# Editing a minibinder against an XRE family regulator

A phenylalanine on a strand near the target's C-terminus offers a binder two things: an aromatic ring to lean against and a backbone available for hydrogen bonding. The target is an XRE family transcriptional regulator from Eubacteriales, possibly a single domain of it, and the binder is a helical miniprotein of 90 residues. All structures and binding effects here come from modeling, and none has been tested experimentally.

Target sequence: MKIGKKIAEARKKKNLTQEQLAELMAVTRQTVSRWELNLAYPEMEKVVKLASLLKVSCDYLLNDDYESPTDGAESAGGPRNPVTRLLLAAKGRLVRMQFTDEADYDLYNKLCTIVEFDGMWMKVEYTKGKATESRLVPISAITSLKFEKEGK

Starting binder: SSSSSARRRRRLRALMMIAQQLMEEYEEFRAENPEEGENSEELEILEEIFSLFLAFMRALAEMAGGGGSGERERRRRERRRERRRRRRRQ

The two are predicted to dock like this:
């Protein structure tokens, strides 16, 4: 399997250095280099994290039939990756969230707008008094999420 | 082992196929009524897909970054304590 080339291509399209990707992946730069040179194969959980961070499909990374980023994708019609399509559909929506960790209680069931996704993080905005504040929420900390109808 | 990795890869493909089917269903509903506000059924489908995504990402983060999660939580707690102090001064 030629996953290393696909990792390197996706990383470069995001203008990330190997060091920056390594930081996001919580691995060493040498580990990223070894993945990209096919000297090591990332574990499955790393593959999914890579797909999310680099905004490519897991199917693209895992399937040898996709030798090009456009293989198996409708490039003119947008991404075929259901995760990417989900995240695009969720952007701009009003949500209320619950968390596994007491550390996020001040956002518990608070009305927030999804602004963007950044690797394993989701950026939300919310009103606090007269000000708009933003916050990065680790996606892994969210246990449930409800889309609000008024969230056009 | 390599057989464990292969089983996990097959499971991930199955999950992605399910997510793709649900996304196609959601997108068909939206295409039929593009100018209308979304109804409860459409939002429920989107919530279901997002729920699967959240569970998947949570499991991966636990397996991949166990040492780093403690530091992130400490940073979040400190940011919240800082915000509480600002509120109390007003």
């Amino acid at each position: 399997m030629k996953i290393g080339k696909k990792i390197a291509e996706a990383r470069k399209k995001k203008n990330l250095t190997q060091e920056q990707l390594a930081e996001l992946m919580a691995v060493t730069r040498q580990t990223v280099s070894r993945w990209e040179l096919n000297l090591a194969y990332p574990e499955m959980e790393k593959v999914v994290k890579l797909a999310s961070l680099l905004k490519v499909s897991c199917d693209y990374l895992l399937n040898d039939d996709y030798e090009s980023p456009t293989d198996g994708a409708e490039s003119a019609g947008g991404p075929r990756n259901p995760v990417t399509r989900l995240l695009l559909a969720a952007k701009g929506r009003l949500v209320r969230m619950q968390f596994t960790d007491e550390a996020d209680y001040d956002l518990y069931n608070k009305l927030c707008t999804i602004v963007e996704f950044d690797g394993m993080w989701m950026k939300v905005e919310y009103t606090k008094g007269k000000a708009t504040e933003s916050r990065l929420v680790p996606i892994s900390a969210i246990t449930s999420l409800k889309f609000e109808k008024e969230g056009k | 082992s390599s057989s464990s990795s292969a089983r996990r890869r097959r499971r991930l493909r199955a999950l992605m196929m399910i997510a793709q089917q649900l996304m196609e269903e959601y997108e068909e509903f939206r295409a039929e009524n593009p100018e209308e506000g979304e109804n409860s059924e459409e939002l429920e489908i989107l919530e279901e897909i997002f729920s699967l995504f959240l569970a998947f990402m949570r499991a991966l983060a636990e397996m991949a970054g166990g040492g780093g999660s403690g530091e992130r939580e400490r940073r979040r707690r400190e940011r919240r304590r800082e915000r509480r102090r600002r509120r109390r001064r007003q």

That phenylalanine is the target's F147. The binder's helix 2 runs past it and across a nonpolar surface that includes target V83, L86, L87 and I139, while helix 1 lies by target P82 and R85. Each round edits the template, meaning the best design so far, and is compared with it. Edited residues always belong to the binder.

## Round 1: E27→D, E47→K

With E27→D and E47→K, the design comes out behind in the prediction. In helix 1, the shorter D27 keeps the salt bridge to target R85 but no longer rests against it. In helix 2, E47 lay along target K146 and F147 and hydrogen-bonded to the F147 backbone, whereas K47 only grazes the strand as the binder repositions. Either loss could matter, and the template stays.

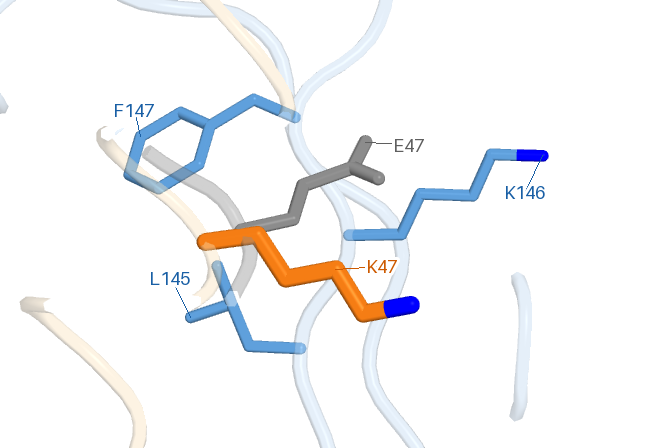
E47→K beside target L145, K146 and F147, with the old side chain gray, the new one orange and target residues blue. Throughout, dashed lines are the polar contacts of just the one model drawn; the description keeps to bonds found in a majority of the models.

## Round 2: R8→M, R13→K, E27→D, L54→R

R8→M, R13→K, E27→D and L54→R are predicted to diminish binding sharply. In the template, helix 1 residues R8 and R13 meet target M44 and, faintly, N63, while L54 in helix 2 covers target I142. Putting a charge against that isoleucine is plausibly costly, but the variant cannot be placed reliably enough to check.

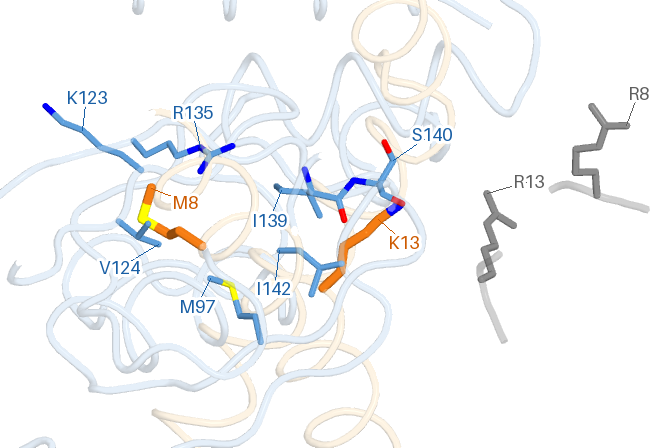
R8→M and R13→K, with the variant overlaid on the template's pose, near target residues including M97, K123, R135 and I139.

## Round 3: E47→L, A64→V

E47→L and A64→V give a much poorer predicted binder. Leucine removes the polar side chain beside target K146 and F147, and valine adds a branched residue, awkward in helices, where A64 brushed target E45. With no dependable model of this complex, both explanations remain conjecture.

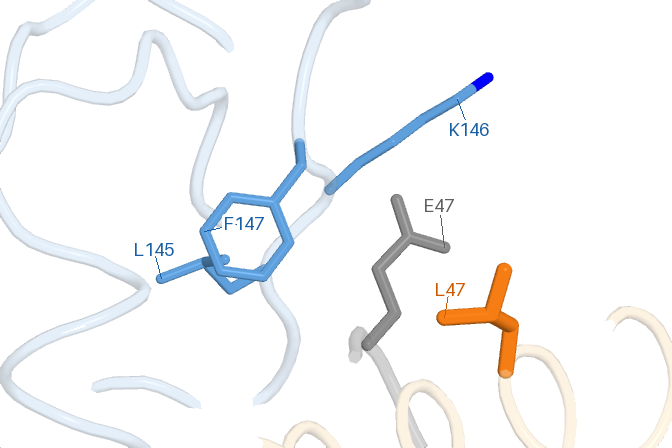
E47→L by target L145, K146 and F147, with the variant overlaid on the template's pose.

## Round 4: L12→G, R80→Q, R87→K

Together, L12→G, R80→Q and R87→K are predicted to be neutral, so the template is retained. L12 in helix 1 and R87 in helix 3 only skimmed target M44 and D106, and R80 had no regular partner. None of the replacements engages the target. The binder moves, but apparently had little to lose here.

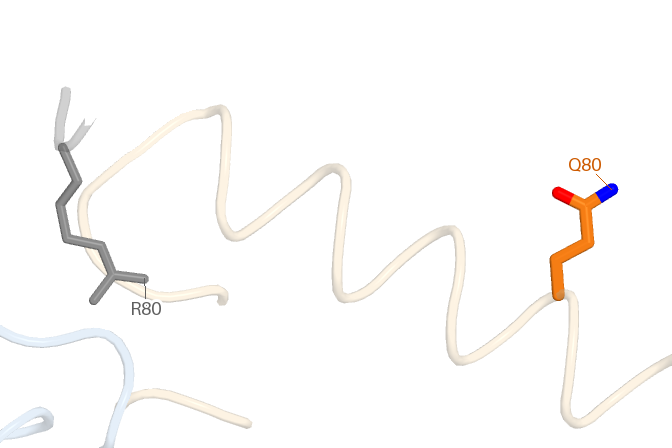
R80→Q, with the old binder overlaid on the new pose and no target residue near enough to draw.

## Round 5: Q20→E, F53→Y

The pair Q20→E and F53→Y is predicted to boost binding and enters the template. In a slightly different region of each helix, an old contact survives as the binder resettles. E20 still rests on target P82, and its new charge pairs with target R85. Y53 covers the same nonpolar patch as F53, namely target V83, L86, L87 and I139. The salt bridge is a tempting explanation, but neither edit is tried alone.

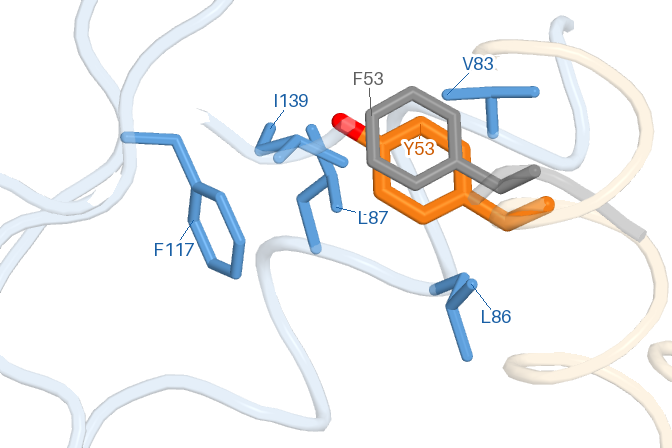
F53→Y among target V83, L86, L87, F117 and I139.

## Round 6: G37→Y, E47→T, R86→G

G37→Y, E47→T and R86→G come out ahead in the prediction and are carried forward. Loop residue Y37 lies against target R93, which glycine did not engage, and aromatic rings suit arginine's flat charged group. T47 keeps the hydrogen bond to the target F147 backbone while giving up the contacts with K146, including a salt bridge. Binder E42 replaces E38 as the charge partner of R93. Binder position 86, in helix 3, stays off the target.

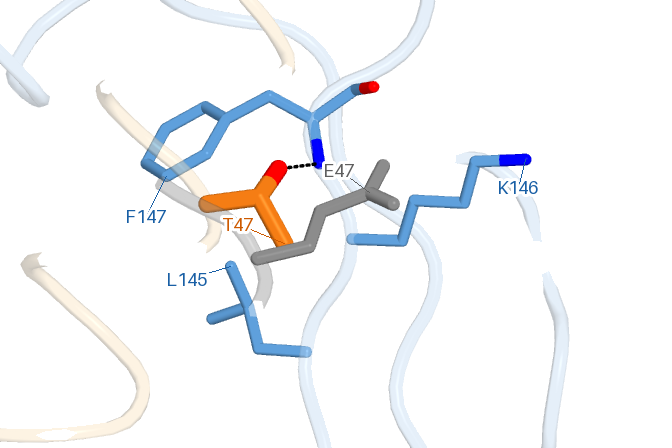
E47→T beside target L145, K146 and F147.

## Round 7: R13→D, L43→M, L60→A, R83→E

The set R13→D, L43→M, L60→A and R83→E is predicted to be deleterious. L60 in helix 2 nestled among target M44, V48, C58 and L62, and alanine reaches none of them, making this the likeliest cause. M43 preserves the leucine's contacts with target F147, E148 and K149, and positions 13 and 83 had little or no contact to lose.

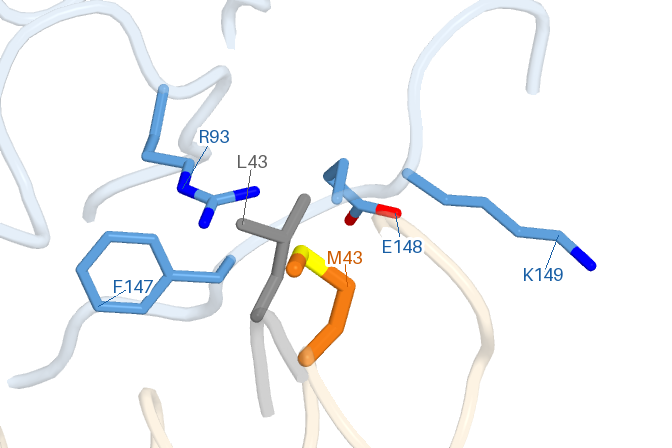
L43→M near target R93, F147, E148 and K149, with the old binder overlaid on the new pose.

## Round 8: E27→M, E38→H, L43→Y

E27→M, E38→H and L43→Y leave the design behind in the prediction. Uncharged M27 loses target R85 altogether. H38 drops a hydrogen bond to the target E150 backbone, though also an unfavorable meeting of two acids. Y43 touches the same target residues as leucine. The broken R85 salt bridge is a reasonable suspect.

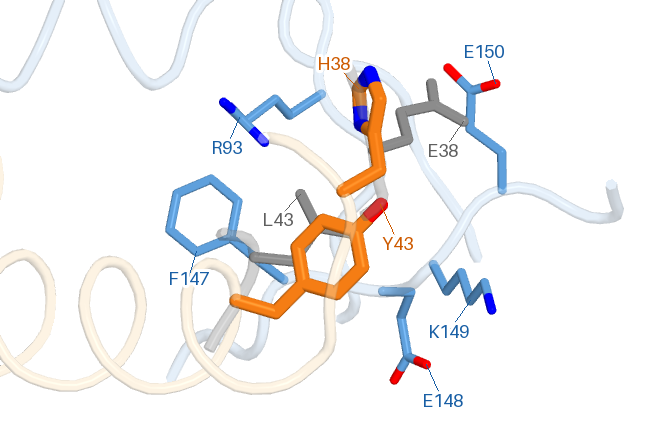
L43→Y and E38→H near target R93 and F147 through E150.

## Round 9: Y37→D, Y53→M

Making Y37→D and Y53→M yields a poorer predicted binder. Despite its complementary charge, D37 fails to engage target R93. M53 still meets target V83, L86 and L87 but misses I139, and binder F50 slips off target A90. Broad rings may cover these surfaces better than a short acid or a slender chain.

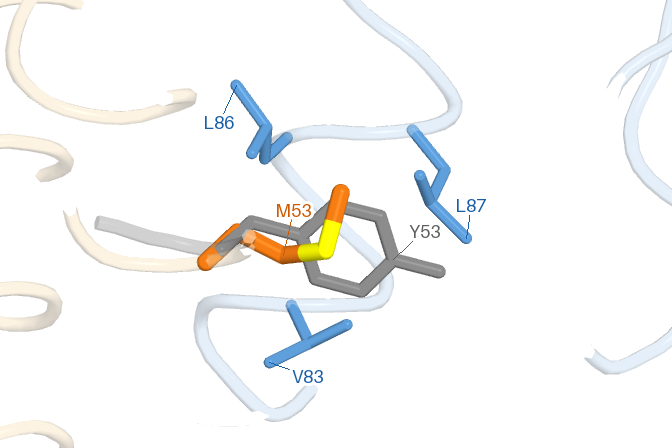
Y53→M against target V83, L86 and L87, with the old binder overlaid on the new pose.

## Round 10: E20→M, E27→N, R79→N, E82→N

E20→M, E27→N, R79→N and E82→N are predicted to diminish binding. M20 stays on target P82, but neutral N27 cannot form a salt bridge and only brushes target R85. The helix 3 edits remove just a glancing contact between R79 and target S140. Suspicion again falls on position 27, though other edits accompany it.

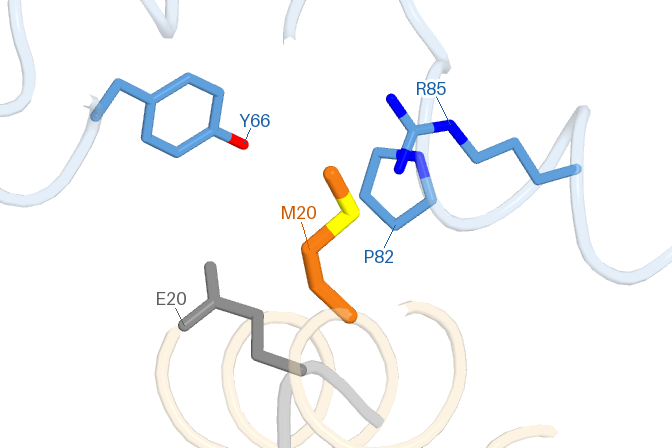
E20→M near target Y66, P82 and R85, with the old binder overlaid on the new pose.

## Round 11: M63→L, R75→A

M63→L and R75→A leave predicted binding about level and are not adopted. In helix 2, L63 gains light contact with target Y41 and L62. In helix 3, A75 gives up a salt bridge to target E45 and grazes W121, which suggests that this bridge is dispensable.

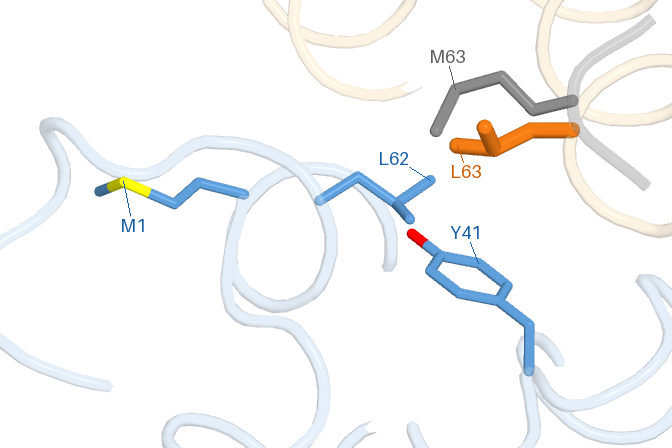
M63→L near target M1, Y41 and L62.

## Round 12: R9→V, T47→W, F50→W, L60→V

With R9→V, T47→W, F50→W and L60→V, the design falls far behind in the prediction. V9 trades a salt bridge with target D64 for contact with M1. W47 hydrogen-bonds to the backbone of target L145 instead of F147. W50 keeps the phenylalanine's neighbors and adds target L87, while V60 retains only target M44. Two bulky tryptophans a turn apart may displace helix 2 just as the smaller valine loosens its far end.

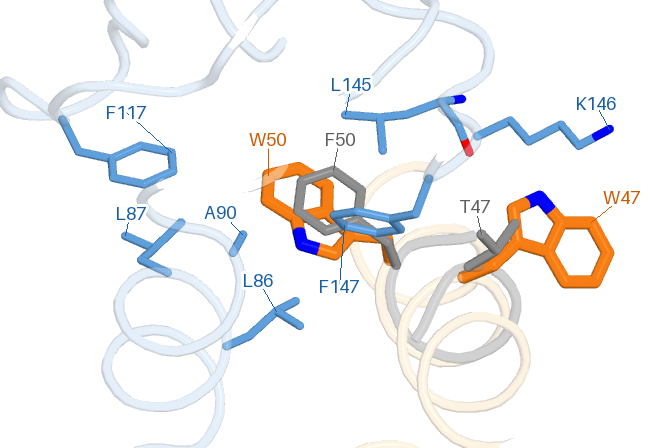
F50→W and T47→W among target L86, L87, A90, F117 and L145 through F147.

## Round 13: E42→H, L43→F, R75→K

E42→H, L43→F and R75→K are predicted to be strongly deleterious. Histidine removes the acid paired with target R93, and phenylalanine puts a rigid ring where leucine met target F147, E148 and K149. These helix 2 edits seem likelier causes than the conservative one at 75, but the variant's placement is too uncertain to tell.

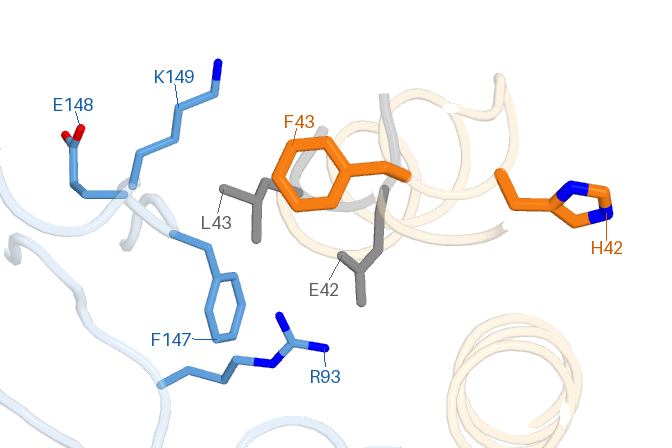
L43→F and E42→H near target R93, F147, E148 and K149, with the variant overlaid on the template's pose.

## Round 14: L46→R, Y53→V

L46→R with Y53→V makes a far poorer predicted binder. L46 lay against target R93 and F147, so an arginine there risks charge repulsion. Valine is probably too small to span the patch under Y53. No trustworthy binding arrangement emerges to test either idea.

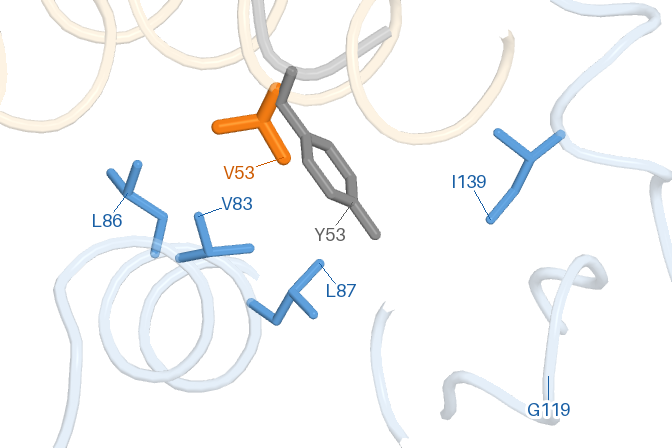
Y53→V by target V83, L86, L87, G119 and I139.

## Round 15: R13→Q, M16→R, F56→Y, R75→W

R13→Q, M16→R, F56→Y and R75→W are predicted to be neutral overall, and the template stands. Q13 loses a faint touch on target N63. R16 leaves target P82 and V83 for a salt bridge with D59, to which Y56 also hydrogen-bonds. W75 exchanges the bridge to target E45 for contact with Y105, W121, V137 and P138 and a hydrogen bond to the L136 backbone. New contacts alone do not guarantee a predicted gain.

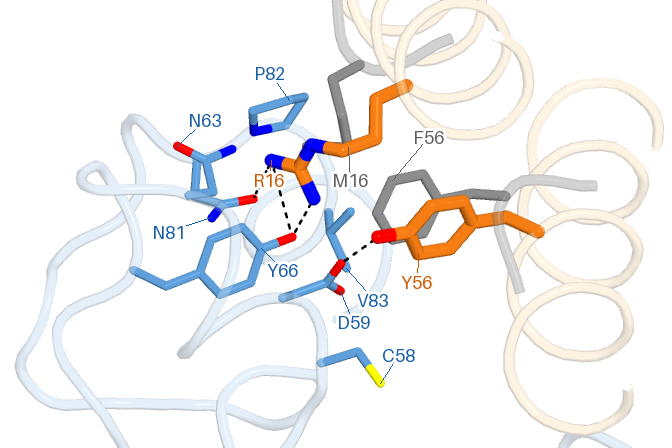
M16→R and F56→Y near target residues including C58, D59, P82 and V83.

## Round 16: I49→Y, E71→R

The edits I49→Y and E71→R are predicted to diminish binding greatly. Y49 in helix 2 touches target L86 as isoleucine did, and R71 in helix 3 removes a like-charge encounter with target E43. The binder shifts and its E27 no longer lies along target R85. The larger ring may be responsible, but these contacts hardly explain so large a drop.

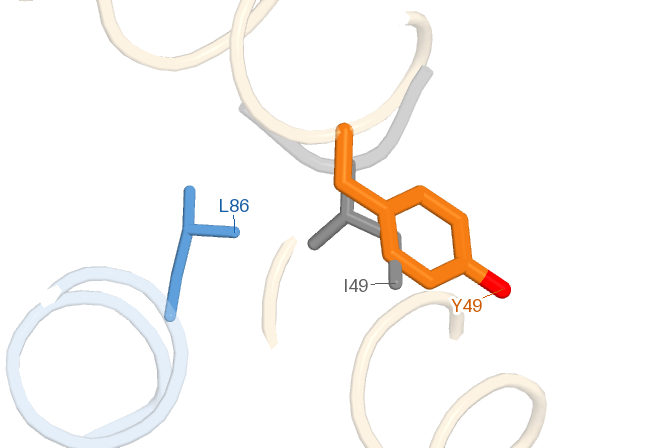
I49→Y next to target L86.

## Round 17: A19→I, L54→I

A19→I and L54→I produce a better predicted binder, which becomes the template. Position 19 in helix 1 still only grazes target P82. I54 keeps target I142 and exchanges polar S144 for nonpolar L145, plausibly a better match. Binder R58 gains a hydrogen bond to the target S140 backbone, while binder M16 and M23 leave P82.

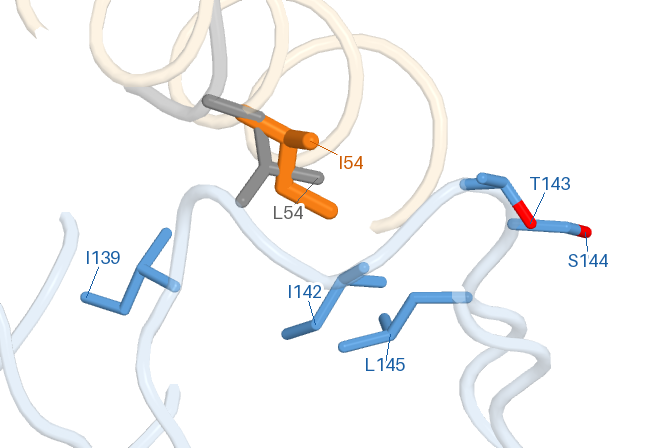
L54→I beside target I139 and I142 through L145.

## Round 18: E38→G, L43→R, A64→M, E82→M

E38→G, L43→R, A64→M and E82→M are predicted to be beneficial and are kept. R43 retains the contacts with target F147, E148 and K149 and adds a hydrogen bond to the F147 backbone, which leucine's side chain cannot make. G38 removes the acid near target E150, along with its hydrogen bond. M64 moves from target M44 and E45 to Y41, and M82 stays off the target. Any credit belongs to the group.

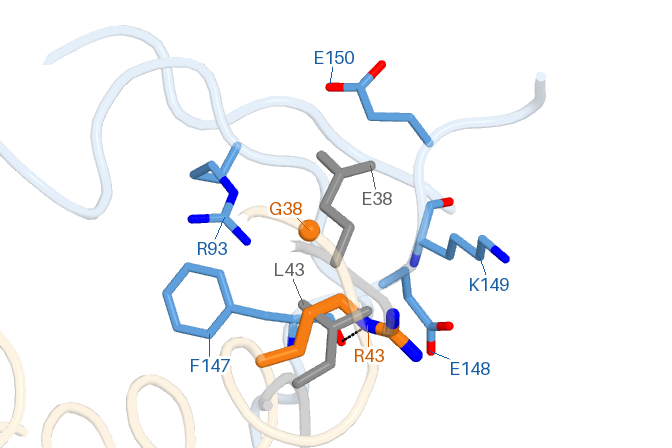
L43→R and E38→G near target R93 and F147 through E150.

## The resulting design

The round 18 design is the best overall and comes out far ahead of the start in the prediction, with a confidently modeled interface. It combines the edits of rounds 5, 6, 17 and 18.

Final binder: SSSSSARRRRRLRALMMIIEQLMEEYEEFRAENPEEYGNSEEREILTEIFSLYIAFMRALAEMMGGGGSGERERRRRERRRMRRRGRRRQ

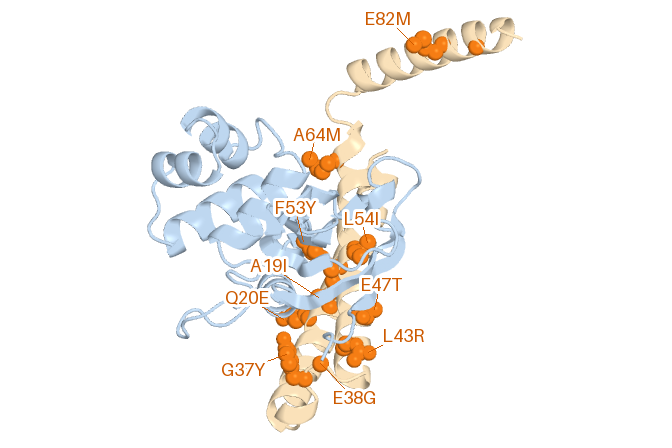
The whole final complex, with the target pale blue, the binder pale orange and side chains that differ from the start as orange spheres.

## What this target wants

The predictions favor a nonpolar face on binder helix 2. F50 sits among target L86, A90, F117, L145 and F147, and an aromatic residue at 53 spans target V83, L86, L87 and I139. Around them are medium-sized nonpolar side chains: L46, I49, I54, M57 and L60.

At the rim, the favored designs use R43 and a small polar T47 to hydrogen-bond to the target F147 backbone, and R58 to reach the backbone of target S140 and I142. They meet the target's arginines with E27 at R85 and with E42 and Y37 at R93. Helix 3 makes no steady contact in the final model.

Since edits come in groups, the warnings are provisional. The predictions disfavor replacing E27, shrinking 53 or 60, placing arginine at 46 or 54, and putting larger rings at 43, 47, 49 or 50.